The target is a DUF2590 domain-containing protein from Pseudoalteromonas.

Target sequence: MGVNRVSTTPIYIDLLISDDDLQTNRALAVESATDRVVIAQDIRHAIRESGIVLPLIGMRDPIIIQRILTDLELLVEQDTRLVPGTINMAMPHHERIIMWAKTRDFGDLEVQYGL

Starting minibinder sequence: GSSLKEMIRNAKEFKKTLKKLADTQKFSPSDVKEAVKIAAKRLPEEFKTNADLLGKYLAKKAKKMNPGVPEKKLEELYEKLKKAAEEEFKKQAQ

The two are predicted to dock like this:
């Protein structure tokens, strides 16, 4: 029962199957994470090129902040890889925006953007 | 996917239409119809076949753009948007 006797054939075969399954699951997880990273970088690029965040620098009026965050939401929803209506924007720190969204095929996405 | 310049242009057009509805709160038929046409062109298929969903989506965005809009005005906007969406979808039906 607790014997540490190694049978190379059955244990080796089981480890190989487990390694193949683990590598397959790891590869699928890496592919989804890679796709989310690409989407996040595309979103950061779009936000930067749009210029929408420039008025947020030094802005303290919460009504204006919310309007600008909604503008960002409309921009980001142009990305068809995201599910419309699932995008949320917040400015939890005066120099940082956080976005959450569901992607259609690659799971949930969180993007941070520094002002 | 769409080019970055196209994405920015589309978002600006969307913003202009929604902002006008939210800020003026007059909900002219032409402004309501324009918002519906823009949304139907740019949103996924489920928004192009469900007037209630499209109307709710647009009213929610207008509320986010102007949190001060009274709830009664938002309900009025939603009903106008839903009706305009129903009319737009009928034009597309054979």
């Amino acid at each position: 029962m607790g014997v540490n006797r190694v049978s190379t054939t059955p244990i080796y075969i089981d480890l190989l199957i487990s390694d193949d399954d683990l590598q397959t699951n790891r590869a699928l997880a890496v592919e989804s994470a890679t796709d989310r990273v690409v989407i996040a970088q595309d979103i950061r690029h779009a936000i930067r090129e749009s210029g929408i965040v420039l008025p947020l620098i030094g802005m303290r009026d919460p009504i204006i902040i919310q309007r600008i965050l909604t503008d960002l939401e409309l921009l980001v929803e142009q990305d068809t890889r995201l599910v419309p209506g699932t995008i949320n924007m917040a400015m939890p720190h005066h120099e940082r925006i956080i976005m959450w969204a569901k992607t259609r095929d690659f799971g949930d996405l969180e993007v941070q953007y520094g002002l | 996917g769409s080019s970055l310049k196209e994405m920015i242009r589309n978002a600006k057009e969307f913003k202009k239409t929604l902002k006008k509805l939210a800020d003026t709160q007059k909900f002219s038929p032409s402004d309501v119809k324009e918002a519906v046409k823009i949304a139907a062109k740019r949103l996924p298929e489920e928004f192009k076949t469900n007037a209630d969903l499209l109307g709710k989506y647009l009213a929610k965005k207008a509320k986010k753009m102007n949190p001060g809009v009274p709830e009664k005005k938002l309900e009025e906007l939603y009903e106008k948007l839903k009706k305009a969406a129903e009319e737009e979808f009928k034009k597309q039906a054979q």

All structures and outcomes here are computed predictions rather than measurements, and real binding may differ.

What does K15A do in the binder's first helix, where Lys15 lies against the target's Asp71 and forms a salt bridge with it? The mutant is predicted to bind far better and becomes the template, the design on which further mutations are made. Ala15 only grazes the target's Asp71 and Leu74, but other binder residues gain contacts. The backbone of Met7 hydrogen-bonds to target Gln78, Lys12 hydrogen-bonds to the backbone of target Ser50, and Lys19 rests against target Arg67. A small side chain here probably lets the helix settle more snugly.

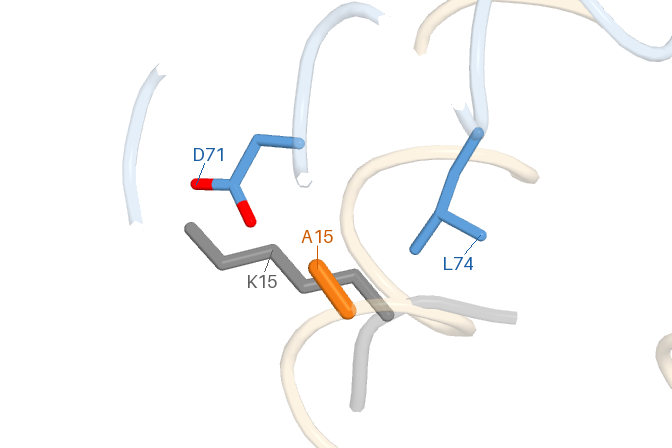
K15A is shown with the old side chain in gray, the new one in orange and the target's Asp71 and Leu74 in blue. Only one of the repeated predictions is pictured each time, with dashes for its possible hydrogen bonds; the text goes by what most predictions agree on, which may be fewer bonds.

How does K19I/D23E fare? In the template, binder Lys19 pairs with target Asp71 while lying against the like-charged Arg67, and binder Asp23 forms a salt bridge with that arginine. The mutant is predicted to bind worse. Glu23 keeps the bridge to Arg67 and Ile19 still touches it, but the pairing with Asp71 is gone. That loss is a plausible cause, though this mutant cannot separate the two mutations.

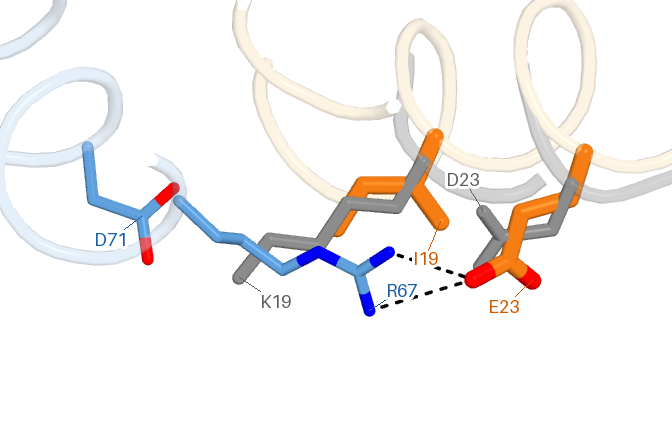
K19I/D23E is shown with the target's Arg67 and Asp71.

What if K19D reverses the charge of the same lysine, which sits by the target's Arg67 and Asp71? This is predicted to be very damaging. Asp19 places a negative charge near Asp71, so an attraction becomes a likely repulsion. Complementing Asp71 seems to matter more here than avoiding the positive charge of Arg67.

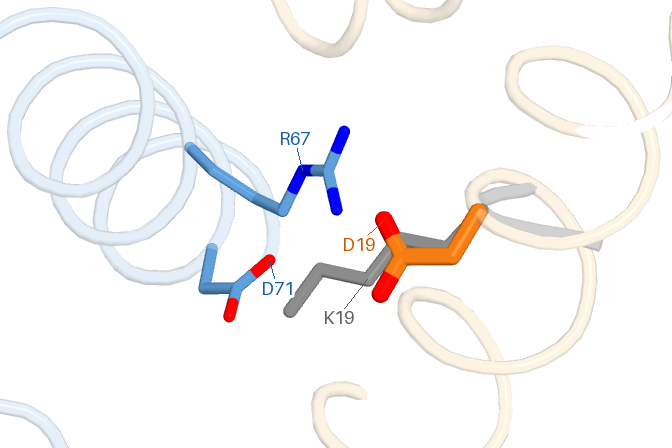
K19D is shown beside the target's Arg67 and Asp71.

Phe47, in the binder's third helix, rests on the target's Glu77 and Pro84, so what follows from F47E? Predicted binding is far worse. Glu47 finds no lasting contact, and the interface shifts: among other changes, binder Lys61 gains a salt bridge to Glu77, while binder Leu43 leaves that residue and Met7 loses its hydrogen bond to target Gln78. The aromatic ring probably provides packing that a charged side chain cannot, especially near another glutamate.

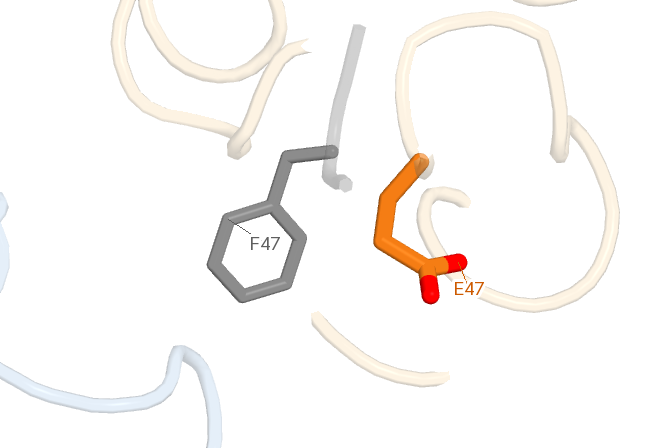
F47E is shown with the old binder laid onto the new pose.

What about F47D/M65S, which replaces that ring along with Met65, a fourth-helix residue that touches target Thr70 and hydrogen-bonds through its backbone to target Arg67? This mutant is also predicted to bind far worse. It cannot be placed reliably on the target, so its contacts are unknown. Losing the ring could be enough, as F47E suggests, but Ser65 may contribute.

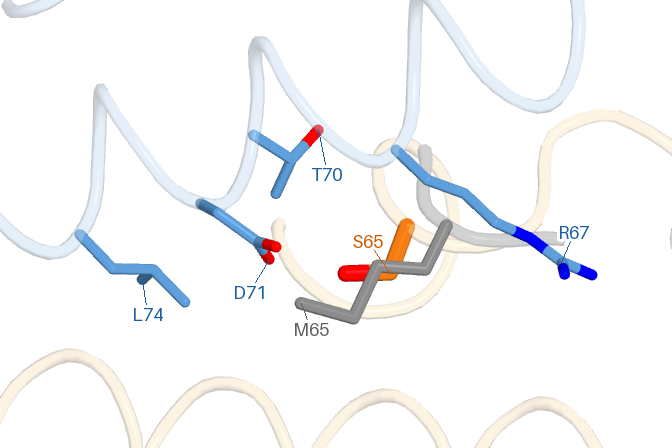
M65S is shown with the target's Arg67, Thr70, Asp71 and Leu74.

How does the binder respond to K64H, given that Lys64 touches the target's Thr70 and forms a salt bridge with its Glu73? The mutation is predicted to be damaging. His64 keeps the contact with Thr70 but lacks the bridge. The contacts alone do not settle the cause, and a short, rigid, polar ring may simply fit less well than a flexible chain.

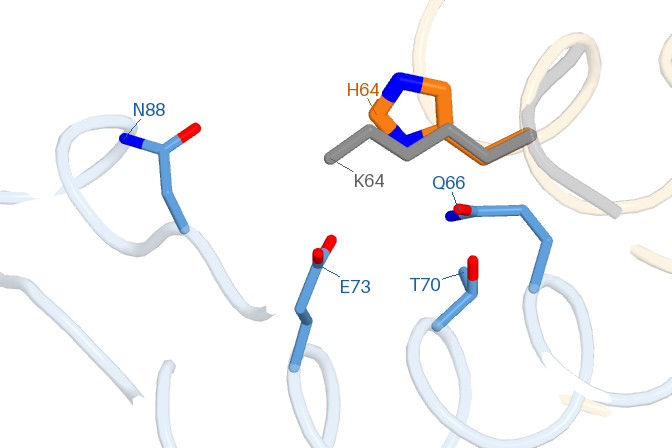
K64H is shown among the target's Gln66, Thr70, Glu73 and Asn88.

What happens with F14L/R42A, where the binder's Phe14 lies on target Leu74 and its Arg42, in the second helix, only brushes target Gln78? The pair is predicted to be advantageous and joins K15A in the template. Leu14 still meets Leu74, Ala42 sits against Gln78, and binder Ala11 now reaches Leu74 as well. Smaller side chains may allow a closer fit, although neither mutation can be credited alone.

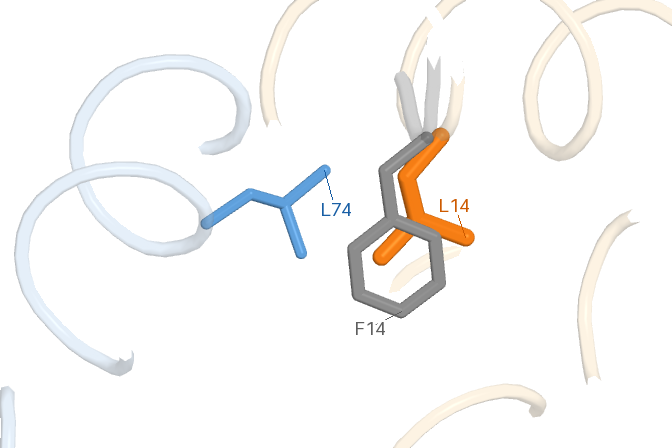
F14L is shown next to the target's Leu74.

Does N10T/M65H change the picture? Binder Asn10 makes only glancing contact with target Gln78, while Met65 lies by the target's Thr70 and Arg67. The pair is predicted to be tolerated, with no clear gain, so the template stays. Thr10 remains peripheral. His65 keeps the methionine's contacts, leans on Arg67 and hydrogen-bonds to target Asp71, a reminder that added contacts need not improve a prediction.

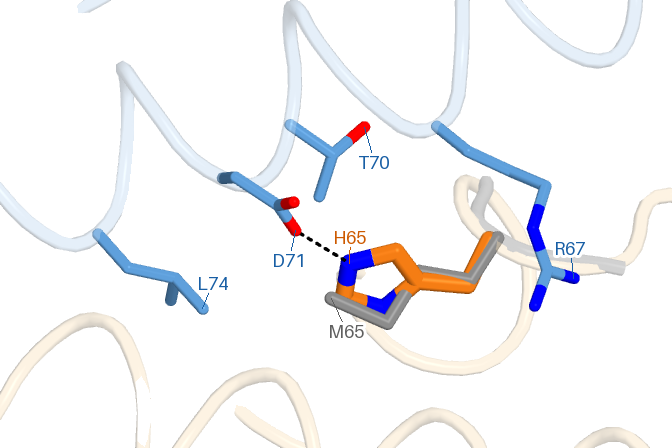
M65H is shown with the target's Arg67, Thr70, Asp71 and Leu74.

What comes of putting two aromatic residues into the first helix with M7F/K19W? Binder Met7 rests on target Gln78 and hydrogen-bonds to it through the backbone, and Lys19 bridges to target Asp71. The mutant is predicted to bind far worse. Phe7 spreads over the target's Leu74, Leu75 and Gln78 without the hydrogen bond, and Trp19 covers its Ile63 and Arg67 without the salt bridge. The lost polar contacts or the added bulk could be responsible, at either position.

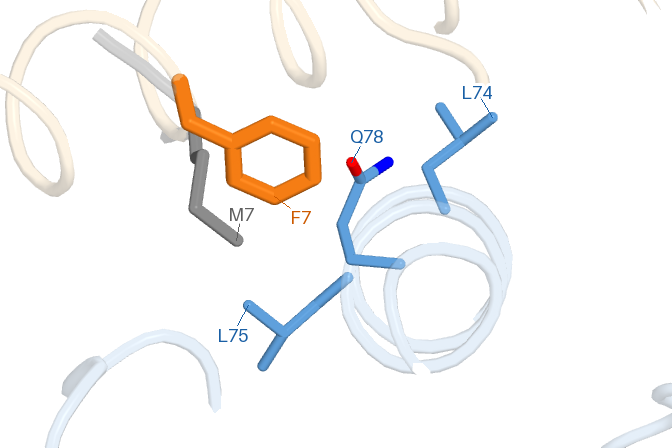
M7F is shown with the target's Leu74, Leu75 and Gln78, with the old binder laid onto the new pose.

What is the effect of K64L, now that Lys64 lies against target Gln66 and still pairs with target Glu73? Predicted binding is about the same, and the mutation is not kept. Leu64 touches the target's Gln66 and Thr70, and its backbone hydrogen-bonds to Gln66. The salt bridge therefore looks dispensable, perhaps because leucine compensates with a fit that histidine does not achieve.

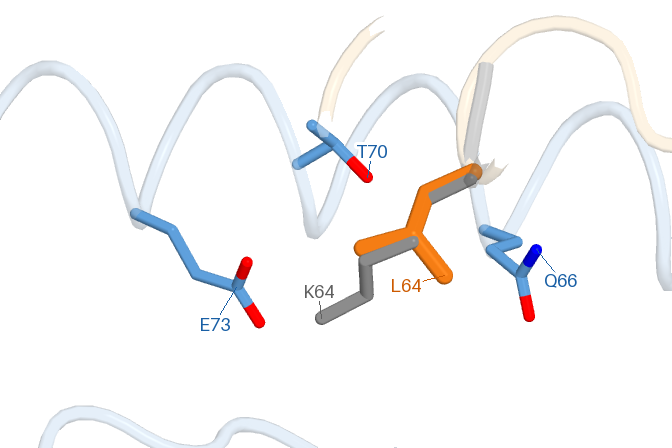
K64L is shown beside the target's Gln66, Thr70 and Glu73.

How does L18V/P44R compare with the template, in which binder Leu18 contacts target Leu74 and the binder's loop residue Pro44 contacts target Glu77? It is predicted to bind worse. Arg44 forms a salt bridge with Glu77, hydrogen-bonds to the target backbone at Glu77, Asp79 and Leu82, and lies along Thr80 and Pro84, but it also approaches the target's like-charged Arg104. Val18 has no stable contact, binder Ala11 loses Leu74, and Ala42 loses target Gln78. The lost packing may outweigh the new polar contacts, though either mutation could be the cause.

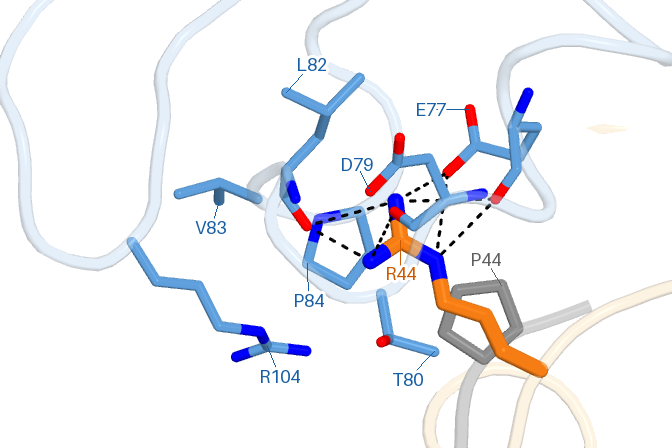
P44R is shown with target residues including Glu77, Asp79, Leu82, Pro84 and Arg104.

What does D23E do by itself, lengthening the binder aspartate that pairs with target Arg67? It is predicted to be tolerated, and the template is unchanged. Glu23 preserves the salt bridge, while binder Lys19 loses contact with Arg67. Either acid seems to serve, which points to K19I as the likely problem in K19I/D23E, although that pair is built on an earlier template.

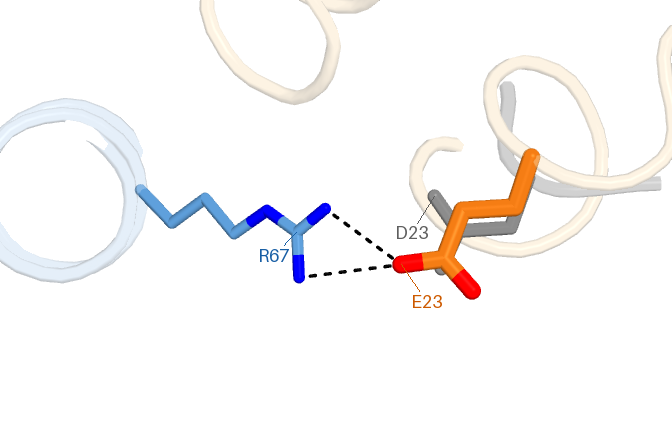
D23E is shown with the target's Arg67.

And K61R, at a fourth-helix lysine that lies across the target's Thr70 and Leu74 and pairs with its Glu73? The mutant is predicted to bind about as well as the template and is not carried forward. Arg61 gives up Leu74 but retains Thr70 and the salt bridge, so either long, positive side chain appears to suit this site.

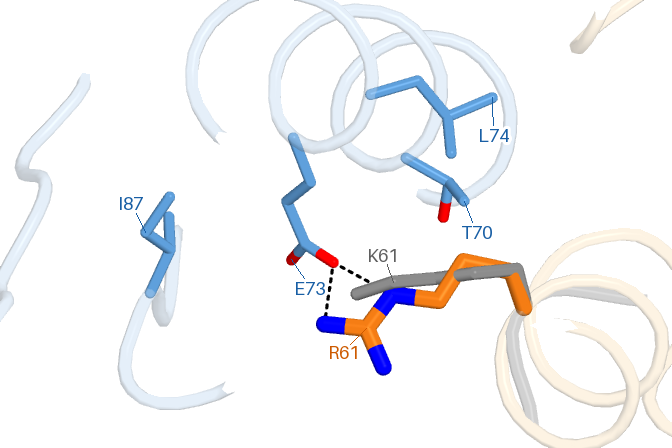
K61R is shown among the target's Thr70, Glu73, Leu74 and Ile87.

What if M65Y puts a tyrosine where the binder's methionine meets the target's Thr70 and Arg67? Predicted binding is essentially unchanged, and Met65 stays. Tyr65 retains the backbone hydrogen bond to Arg67, lies against the target's Arg67, Thr70, Asp71 and Leu74, and hydrogen-bonds to both the side chain and backbone of Asp71. As with histidine, there seems to be room for a ring, but the contacts do not explain why it brings no gain.

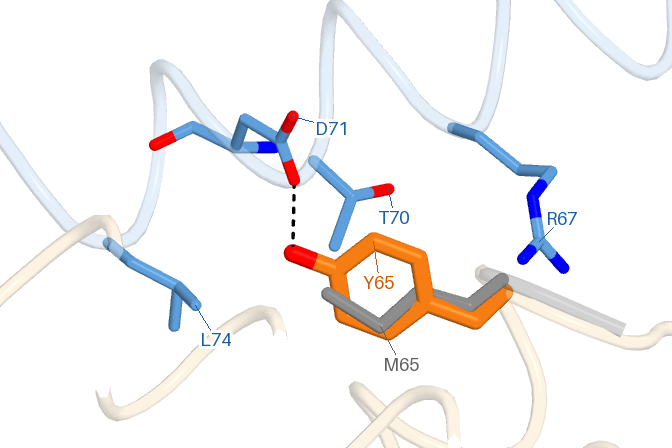
M65Y is shown beside the target's Arg67, Thr70, Asp71 and Leu74.

Where does L14R/D23M lead, given that binder Leu14 rests on target Leu74 and binder Asp23 pairs with target Arg67? The combination is predicted to be damaging. Arg14 still touches Leu74 and hydrogen-bonds to its backbone, while Met23 contacts Arg67 without a salt bridge. Binder Tyr57 also loses its hydrogen bond to target Glu77. A charge on the hydrophobic patch, the missing acid, or both may account for the result.

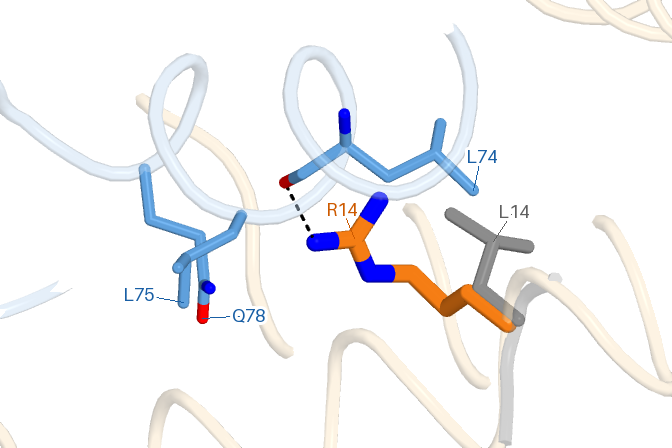
L14R is shown with the target's Leu74, Leu75 and Gln78.

How does K19R/A62V behave? Binder Lys19 touches target Arg67 and bridges to target Asp71, whereas Ala62 has no consistent contact with the target. The pair is predicted to be tolerated and does not replace the template. Arg19 leaves Arg67 but keeps the bridge, and Val62 stays out of the interface. This supports the idea that position 19 chiefly needs a positive charge within reach of Asp71.

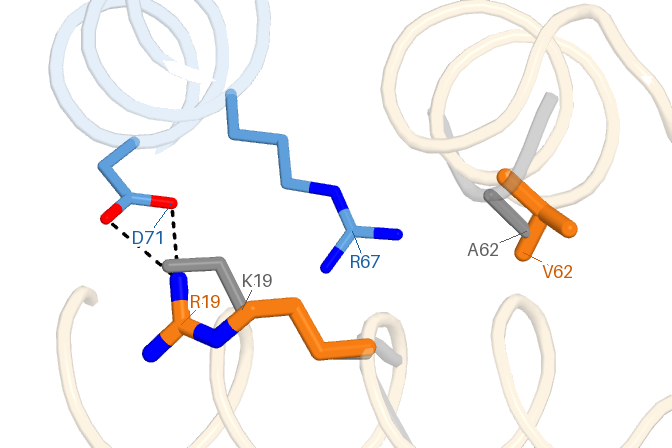
K19R/A62V is shown with the target's Arg67 and Asp71.

What does F47Y do by adding a hydroxyl to the binder ring that sits on the target's Glu77 and Pro84? The mutant is predicted to bind much as before, so Phe47 remains. Tyr47 preserves both contacts and hydrogen-bonds to Glu77 and to the backbone of target Gly85, while binder Tyr57 loses its own bond to Glu77. Set beside the acidic replacements, this suggests that the ring is the important feature.

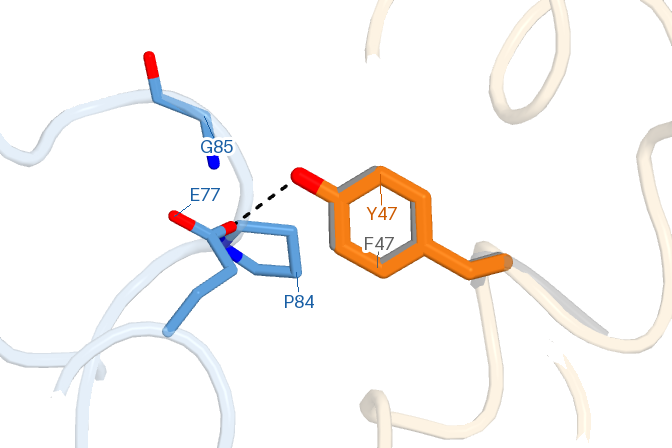
F47Y is shown next to the target's Glu77, Pro84 and Gly85.

What results from A42L/K61R, where binder Ala42 sits against target Gln78 and Lys61 contacts the target's Thr70, Glu73 and Leu74? It is predicted to be very damaging. Leu42 still touches Gln78, and Arg61 keeps Thr70 and the bridge to Glu73. Because K61R alone is tolerated, suspicion falls on Leu42, by itself or in combination. Its bulk may hinder a close approach, though the contacts show no clear cause.

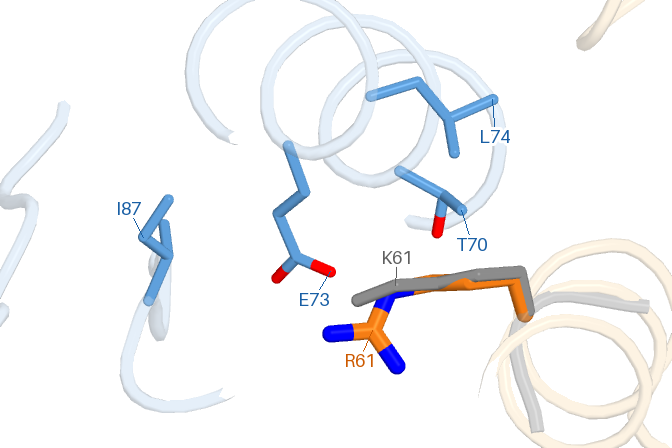
K61R is shown with the target's Thr70, Glu73, Leu74 and Ile87.

The best design overall carries F14L/K15A/R42A. It is predicted to bind far better than the starting minibinder, and its interface is modelled with confidence.

Final sequence: GSSLKEMIRNAKELAKTLKKLADTQKFSPSDVKEAVKIAAKALPEEFKTNADLLGKYLAKKAKKMNPGVPEKKLEELYEKLKKAAEEEFKKQAQ

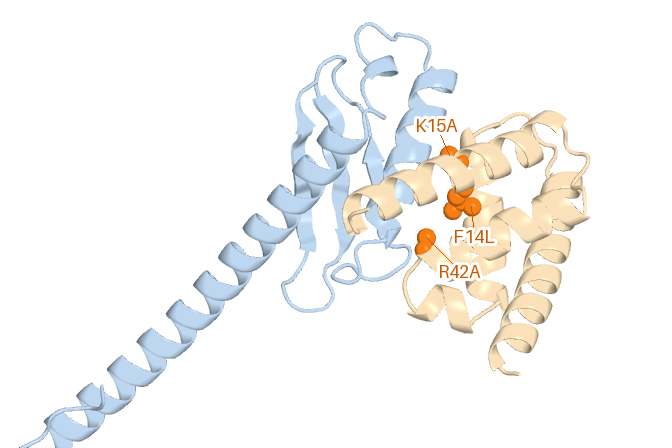
The whole final complex is shown with the target in pale blue, the binder in pale orange and the side chains that differ from the start as orange spheres.

The predictions favor a binder that fits closely against the target helix running from Gln66 to Gln78. Compact hydrophobic residues, the binder's Ala11, Leu14 and Leu18, gather around target Leu74, while Met7 and Ala42 meet target Gln78. The clearest preference is at binder position 15, where alanine does far better than a lysine that makes a salt bridge. Position 47 is best served by an aromatic ring, phenylalanine or tyrosine, against the target's Glu77 and Pro84.

Around this core, the predictions favor complementary charges: lysine or arginine at binder position 19 for target Asp71, either acid at 23 for target Arg67, and lysine or arginine at 61 for target Glu73. Binder position 64 accepts lysine or leucine, and position 65 accepts methionine, histidine or tyrosine, with no predicted reward for extra contacts.

The changes most clearly disfavored are an acid at binder position 19 or 47 and, less severely, histidine at 64. Paired mutations also suggest caution with added bulk at 42, large rings at 7 and 19, arginine at 14 or 44, a shorter side chain at 18, and loss of the charge at 19 or 23.